Tuning a minibinder against a polymer-forming cytoskeletal protein

The starting design is a 90-residue minibinder that lays its first strand alongside a strand of its target, a polymer-forming cytoskeletal protein from unclassified Gammaproteobacteria. The structures and every call on binding here come from computation, not experiment.

Target sequence: MKPTLATSLVSEGTSLSGDLKFEKELVVAGSVNGSITCSGDDKGVVKILDGGALIGEINSPMIEIFGKVEATITGTNNIVIGSSANVTGTVRYHKLEVSPGAIINGELVPINELKDKHPQSQEIDDGTKNTTKK

Starting binder: HESEEIRLFVFFQFGDDQVELEFSVPEDLNEEELVRELYRQIVRAYRRVARKLGLKDPEELERLRRKFRNLYREVVEFFIEKLEEERREQ

Predicted structure:
């Protein structure tokens, strides 16, 4: 038997603590307190359903939020914040879609690596240039 | 030798107990085949969890059954959506 697509589900009523890693897709209908990280690294999707919750961190290429999230959120490709979402914290995004009705308390920080000048230019208001040695 | 499979790993909780469940179907099933296969897998998972946790009280077994009825809906919905996605991409 050869697996092709693997998804993890935190089912309704389940409460997990700790680090969750996934390769392709993670669906959260319950609660997670900790970090969620895509280890597969190209098309990974985290979906926080309405009724689902996360406290901590999310790092994934694609992130879809319809529930409650209190976290540092990093979506390197696309983040969708749906109308039922309640987000607190920092949202680091490349592309961001926000539906009417969404609640966001915190910062929206573009992760824009492409600019006319590479980070070494240092004269620009790119606030993160040279702040770390990424 | 077989078609590719779609796998779902479920973190499931009953009371203070957490278990991991796995559901897997070939990606070439039609909807009727899918629903029947998932029902068989759900029944097996229910029986395994009841046995693992030593549940014999009818009231506890009924609570587990209600949780599994909700899980079956979640699992069926997931696989239906996944099969539709696979067809669109092929």
């Amino acid at each position: 038997m050869k697996p092709t697509l693997a998804t993890s589900l935190v089912s309704e009523g389940t409460s997990l603590s700790g680090d969750l890693k996934f390769e392709k897709e993670l669906v959260v209908a319950g609660s997670v307190n900790g970090s969620i990280t895509c280890s597969g690294d190209d098309k990974g999707v985290v979906k926080i359903l309405d009724g689902g919750a996360l406290i901590g961190e999310i790092n994934s290429p694609m992130i879809e939020i319809f529930g409650k999230v209190e976290a540092t959120i990093t979506g390197t490709n696309n983040i969708v914040i749906g109308s039922s979402a309640n987000v607190t914290g920092t949202v680091r995004y490349h592309k961001l879609e926000v539906s009417p009705g969404a609640i966001i308390n915190g910062e929206l920080v573009p992760i824009n690596e492409l600019k006319d000048k590479h980070p070494q230019s240092q004269e620009i208001d790119d606030g993160t240039k040279n702040t770390t040695k990424k | 030798h077989e078609s590719e499979e779609i796998r779902l790993f479920v973190f499931f909780q009953f009371g203070d107990d957490q278990v991991e469940l796995e559901f897997s179907v070939p990606e070439d099933l039609n909807e009727e085949e899918l629903v029947r296969e998932l029902y068989r897998q759900i029944v097996r998972a229910y029986r395994r969890v009841a046995r693992k946790l030593g549940l014999k009280d009818p009231e506890e077994l009924e609570r587990l059954r209600r949780k599994f009825r909700n899980l079956y809906r979640e699992v069926v919905e997931f696989f239906i959506e996944k099969l539709e996605e696979e067809r669109r991409e092929q």

Binder R7, F9 and Y-shaped pocket aside, the main link is between backbones: binder R7, F9 and F11 hydrogen-bond along target L5, T7, L9 and S11. The F11 ring rests against target V10, L16 and L20. From the binder's second helix, E74 reaches target S11 and E12, F78 covers target T7, and K82 forms a salt bridge with target E25. Below, target residues are labelled as such, all others are the binder's, and the template is the best design so far.

The first variant is F11Y+Q13G. F11 sits in that hydrophobic patch, while Q13 leans on target T14 and hydrogen-bonds to target T14 and S15. Predicted binding is stronger, and this becomes the template. Y11 keeps the ring's contacts, and G13 keeps only the backbone bond to target T14. Nothing new forms, so the contacts don't explain the gain.

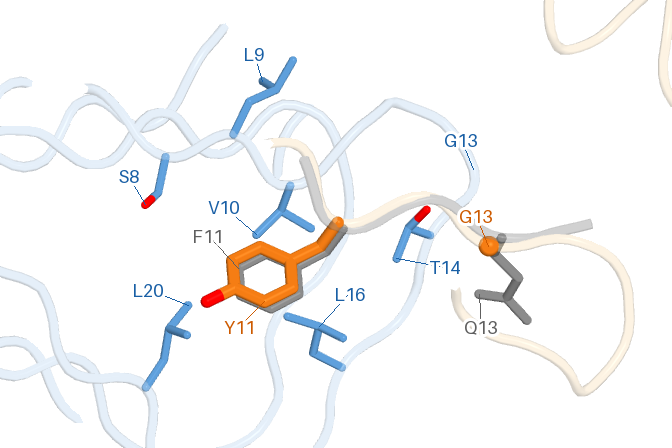
F11Y+Q13G beside target V10, T14, L16 and L20, with old side chains gray, new ones orange and target residues blue. Each close-up shows one of several predicted models, with close polar atoms joined by dashes; only those that persist from model to model count as bonds in the text.

N70Y+E74N changes the second helix. N70 grazes target E12, while E74 lies against target S11 and E12 and bonds to the latter's backbone, despite their like charges. The pair is predicted to be very harmful, and the binder can no longer be placed reliably. The shorter asparagine may miss that bond, or the tyrosine may crowd the loop.

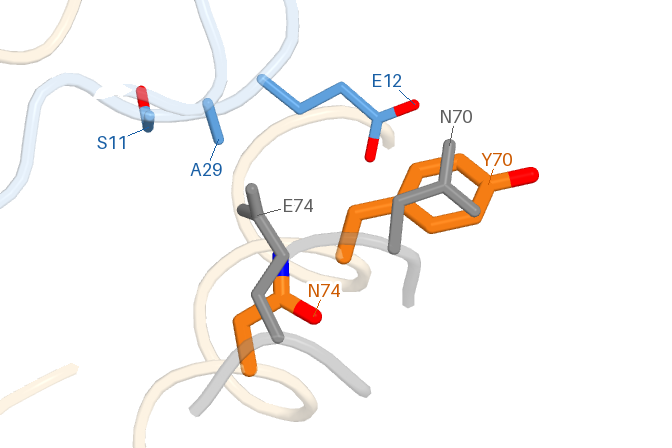
N70Y+E74N near target S11, E12 and A29.

E5D+R7K+E74D preserves every charge. E5 brushes target T4 and L5, R7 rests on target T4 and pairs with the target strand, and E74 holds the target loop. Predicted binding is far weaker, with no dependable docking. All three side chains get shorter, suggesting that charge alone is not enough at one or more of these positions.

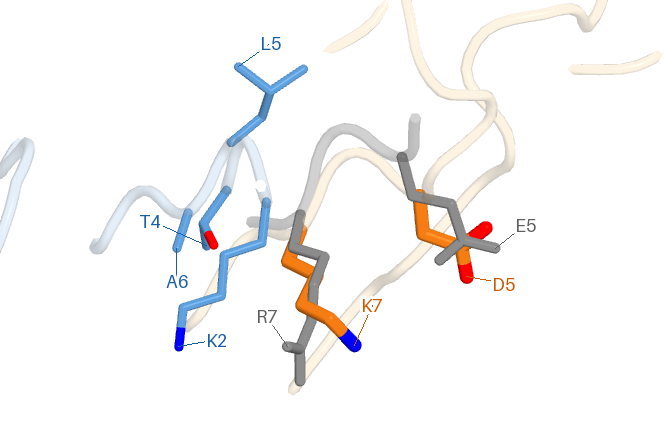
R7K and E5D near target K2, T4, L5 and A6.

In F9I+E74N, F9 pairs through its backbone with target T7 and L9, and E74 has the same loop contacts. Predicted binding drops sharply and the pose is uncertain. Isoleucine generally suits strands, which casts suspicion on E74N, though the lost ring could matter too.

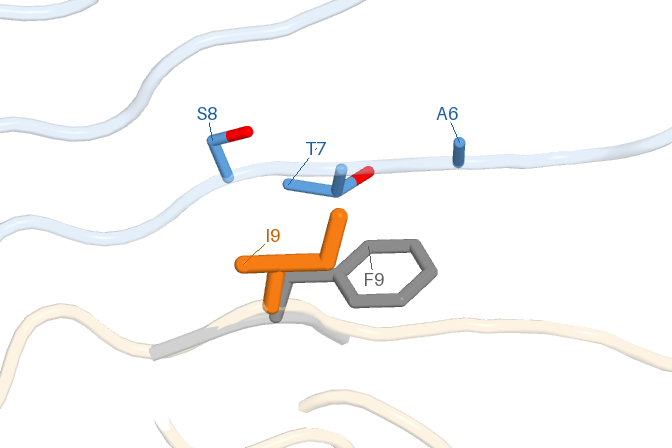
F9I next to target A6, T7 and S8.

E27Q+E74Y+K82R alters a faint contact with target L5, the loop-binding glutamate and the salt bridge to target E25, respectively. The combination is predicted to be strongly harmful. Q27 and R82 do what their predecessors did, but Y74 lies on target L9 and gives up target S11 and E12. That lost grip is the likeliest cause.

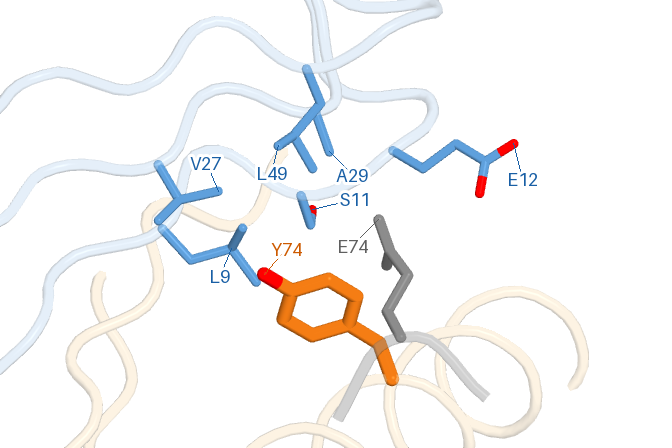
E74Y among target L9, S11, E12, V27, A29 and L49.

E2R+S3I+E86V works on the binder's two ends. E2 just reaches target K2, S3 makes a backbone hydrogen bond to that residue, and E86 skims target L5. Predicted binding is much stronger, so all three are carried forward. I3 now nestles against target L5, and E4 and E5 gain backbone bonds with target P3, while R2 and V86 stay marginal. Covering an exposed leucine and extending the pairing plausibly explain the gain, though no mutation is tested alone.

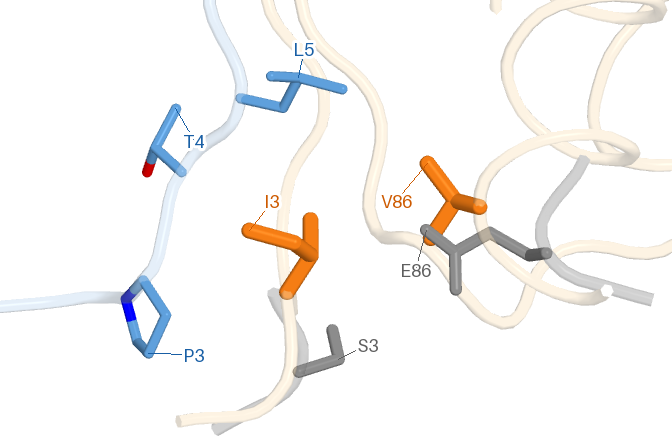
S3I and E86V near target P3, T4 and L5, with the old binder laid onto the new pose.

Next is E4V+E5R+K67R. E4 sits against target P3, E5 pairs with target P3 and L5 and hydrogen-bonds to target T4, and K67 hardly meets target T14. Predicted binding is far weaker. The strand slips two residues out of register: R5 pairs with target L5 and T7, R7 moves to target L9, and V4 displaces I3 on target L5. The glutamates may help set the register, perhaps because they suit the nearby positive target K2.

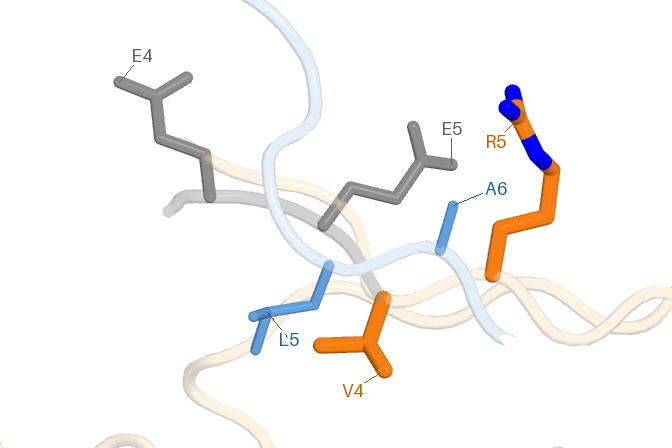
E4V and E5R near target L5 and A6, with the old binder laid onto the new pose.

V10N+K67T+K82Y replaces V10, lightly touching target L9 and S11, the peripheral K67, and K82, which lies on target L5 and bridges to target E25. These changes are predicted to be very harmful, leaving no trustworthy pose. Tyrosine cannot make the salt bridge, and asparagine favors strands less than valine does, so either could be responsible.

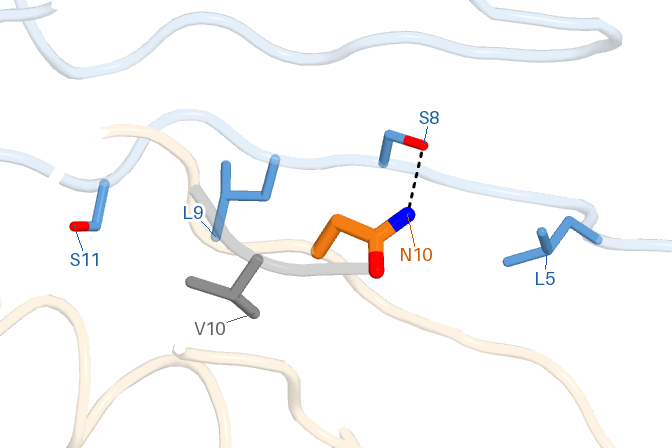
V10N near target L5, S8, L9 and S11.

E5D+L8S+F12N runs along the first strand. E5 bonds to target P3, T4 and L5, L8 covers target T7 and L9, and F12 grazes target S11, T14 and L16. Predicted binding falls steeply, and no reliable complex emerges. Swapping two hydrophobic side chains for small polar ones probably uncovers target L9 and may loosen the binder's own fold.

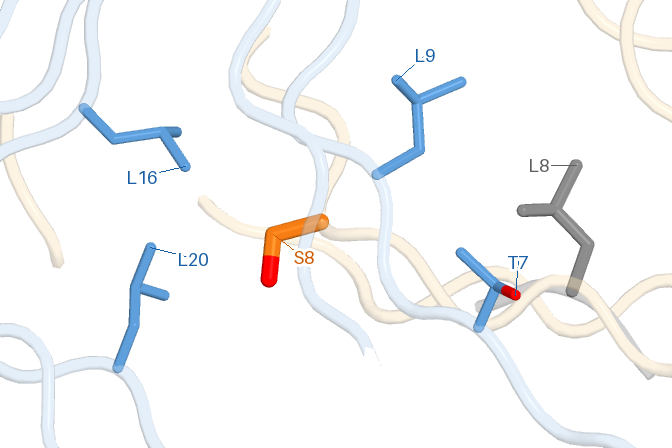
L8S with target T7, L9, L16 and L20, the variant laid onto the earlier design's pose.

With E4L+L8K, the old contacts are E4 on target P3 and L8 on target T7 and L9. Much weaker binding is predicted, again without a settled pose. A charged lysine is likely a poor neighbor for target L9, although E4L is equally untested on its own.

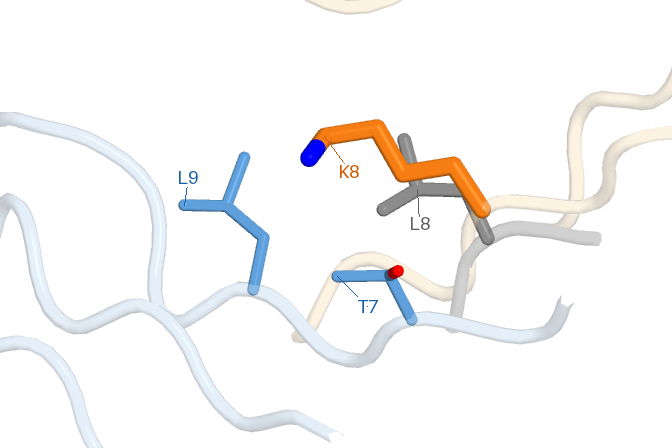
L8K beside target T7 and L9.

G13N+Q18F sits at the far end of the interface. G13 skims target T14 and L16, while Q18 rests on target L16 and bonds to the backbone of target S17. The pair is predicted to be harmless, with no real gain, so the template stays. N13 bonds to target T14 and S15, and F18 keeps target L16 but loses the hydrogen bond. Y11 gains a bond to target T14 while leaving target L16 and L20, so gains and losses may cancel.

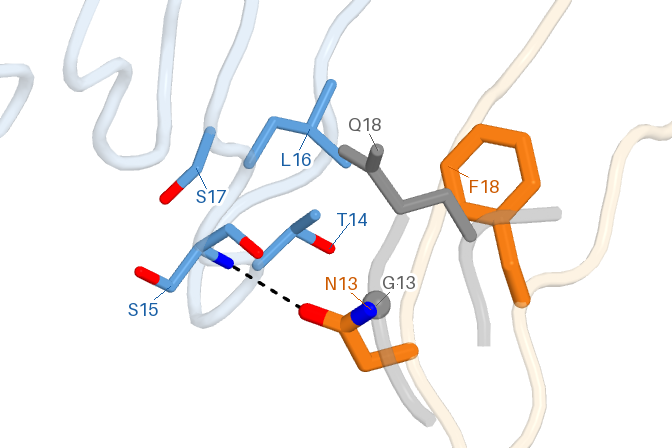
G13N+Q18F along target T14, S15, L16 and S17.

E5L+K67E+E74N changes E5, anchored at target K2 through L5, the marginal K67, and E74, now against target L9 as well as S11 and E12. Predicted binding is much weaker. The new leucine keeps only its backbone pairing with target L5, positions 67 and 74 make no lasting contact, and I3, E4 and K82 lose contacts too. The binder appears to loosen at both the strand's start and the helix.

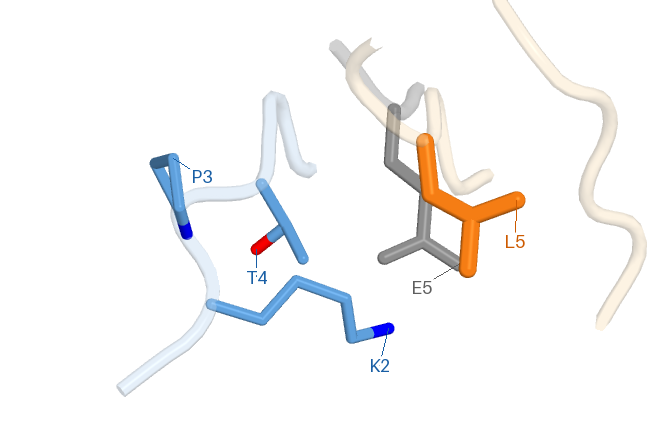
E5L near target K2, P3 and T4.

In I6L+E59A+L71F, I6 only brushes target L5, E59 has no persistent target contact, and L71 skims target S11. The set is predicted to be helpful and becomes the template. L6 now lies against target L5, F71 against target S11, and Y11 gains a backbone bond to target T14, while A59 stays away from the target. Better filling of two loose spots is a reasonable explanation, but the credit can't be divided.

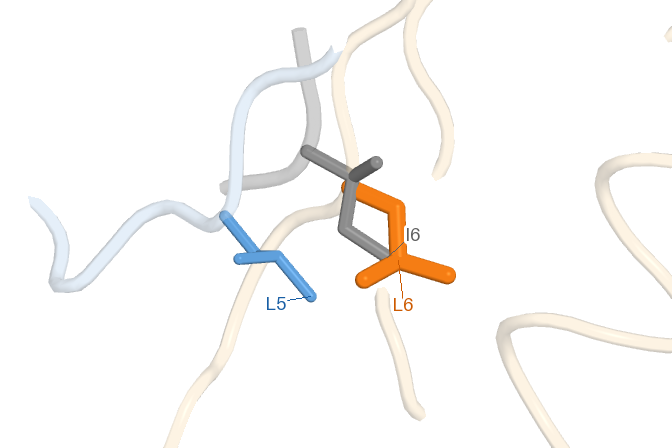
I6L beside target L5.

E4Y+R7L+L8M replaces E4 at target P3, R7 over target T4 and A6, and L8 over target T7 and L9. Predicted binding weakens greatly. L7 keeps the arginine's contacts, but Y4 loses its backbone bond to target P3 and spreads onto target L5, and M8 lets go of target T7. I3 leaves target L5, and E5 leaves target T4. As with valine, a hydrophobic residue at position 4 may compete with I3.

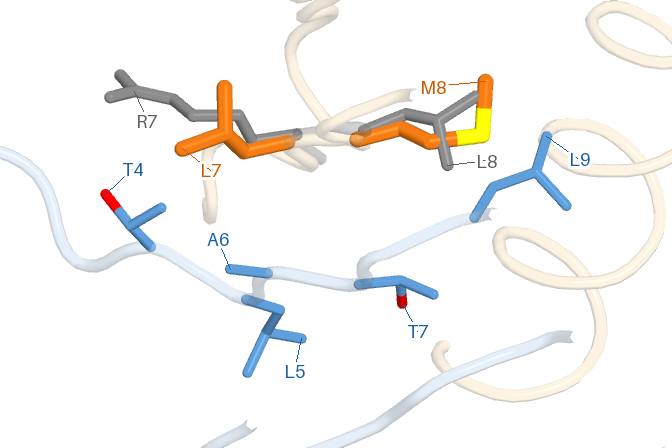
R7L and L8M along target T4, L5, A6, T7 and L9.

R7I+F9N+E74M changes two strand-pairing residues, R7 and F9, plus E74, which in this template hydrogen-bonds to both target S11 and E12. It is predicted to be severely harmful. I7 and N9 preserve the pairing, but M74 touches only target L9, and E5 loses its bond to target T4. Methionine has the length but not the polar tip, which probably accounts for some of the loss.

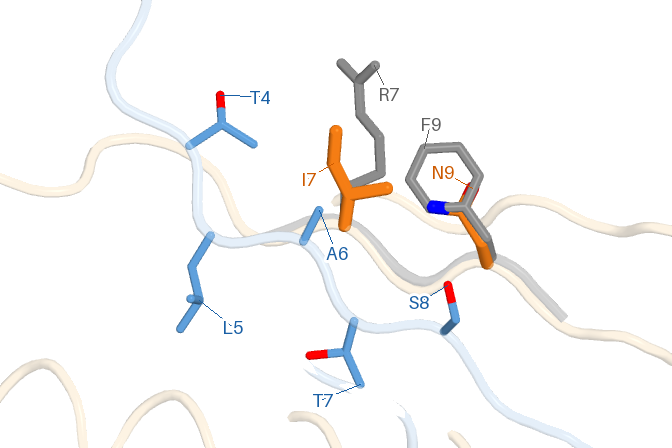
R7I and F9N along target T4, L5, A6, T7 and S8.

V10W+Q18W+E74K enlarges V10, on target L9, and Q18, on target L16, and reverses the charge of E74 beside target E12. Predicted binding is far weaker. Both tryptophans keep their partners and add contacts, but K74 finds no stable hold, L8 leaves target T7, and Y11 loses backbone bonds to target S11 and T14. The loop seems to need a hydrogen-bond acceptor more than an opposite charge, though tryptophan's bulk may also disturb the strand.

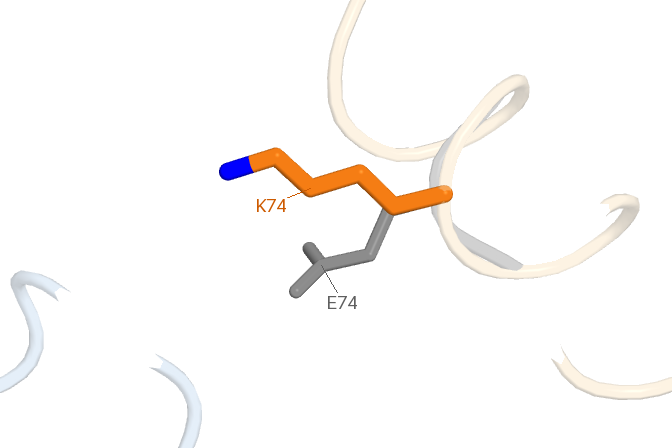
E74K with the old binder laid onto the new pose and no target residue close enough to draw.

The best design is therefore the template carrying E2R+S3I+I6L+F11Y+Q13G+E59A+L71F+E86V. Its predicted binding is much stronger than the start's, and its interface is modelled with confidence.

Final binder: HRIEELRLFVYFGFGDDQVELEFSVPEDLNEEELVRELYRQIVRAYRRVARKLGLKDPAELERLRRKFRNFYREVVEFFIEKLEEVRREQ

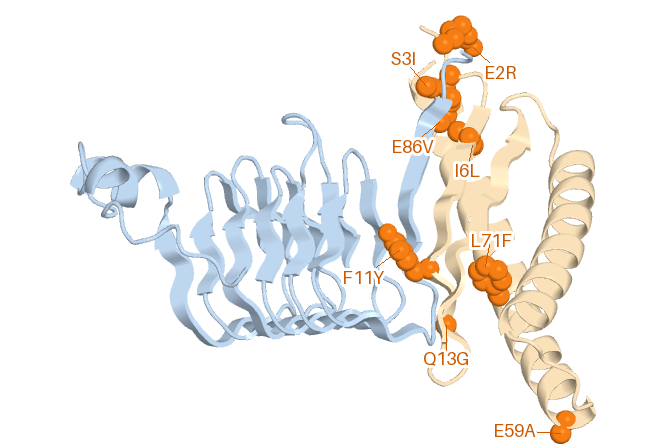
The whole final complex, target pale blue and binder pale orange, with side chains that differ from the start as orange spheres.

For this target, the predictions favor a binder strand paired in register from target P3 to T14, through positions 4, 5, 7, 9, 11 and 13. They favor hydrophobic cover from I3 and L6 on target L5 and from L8 and V10 on target L9, plus an aromatic ring at 11 facing target V10, L16 and L20. On the helix, the favored arrangement has F71 at target S11, F78 at target T7, K82 bridging to target E25, and E74 bonding to the loop at target S11 and E12. Positions 13 and 18 look more forgiving.

The predictions argue against hydrophobic residues at 4, against polar or charged ones at 8, and against replacing E5 or E74, even though E74 sits beside a like charge. Every variant making one of those changes has much weaker predicted binding, but each carries other mutations too, so these are patterns rather than isolated effects.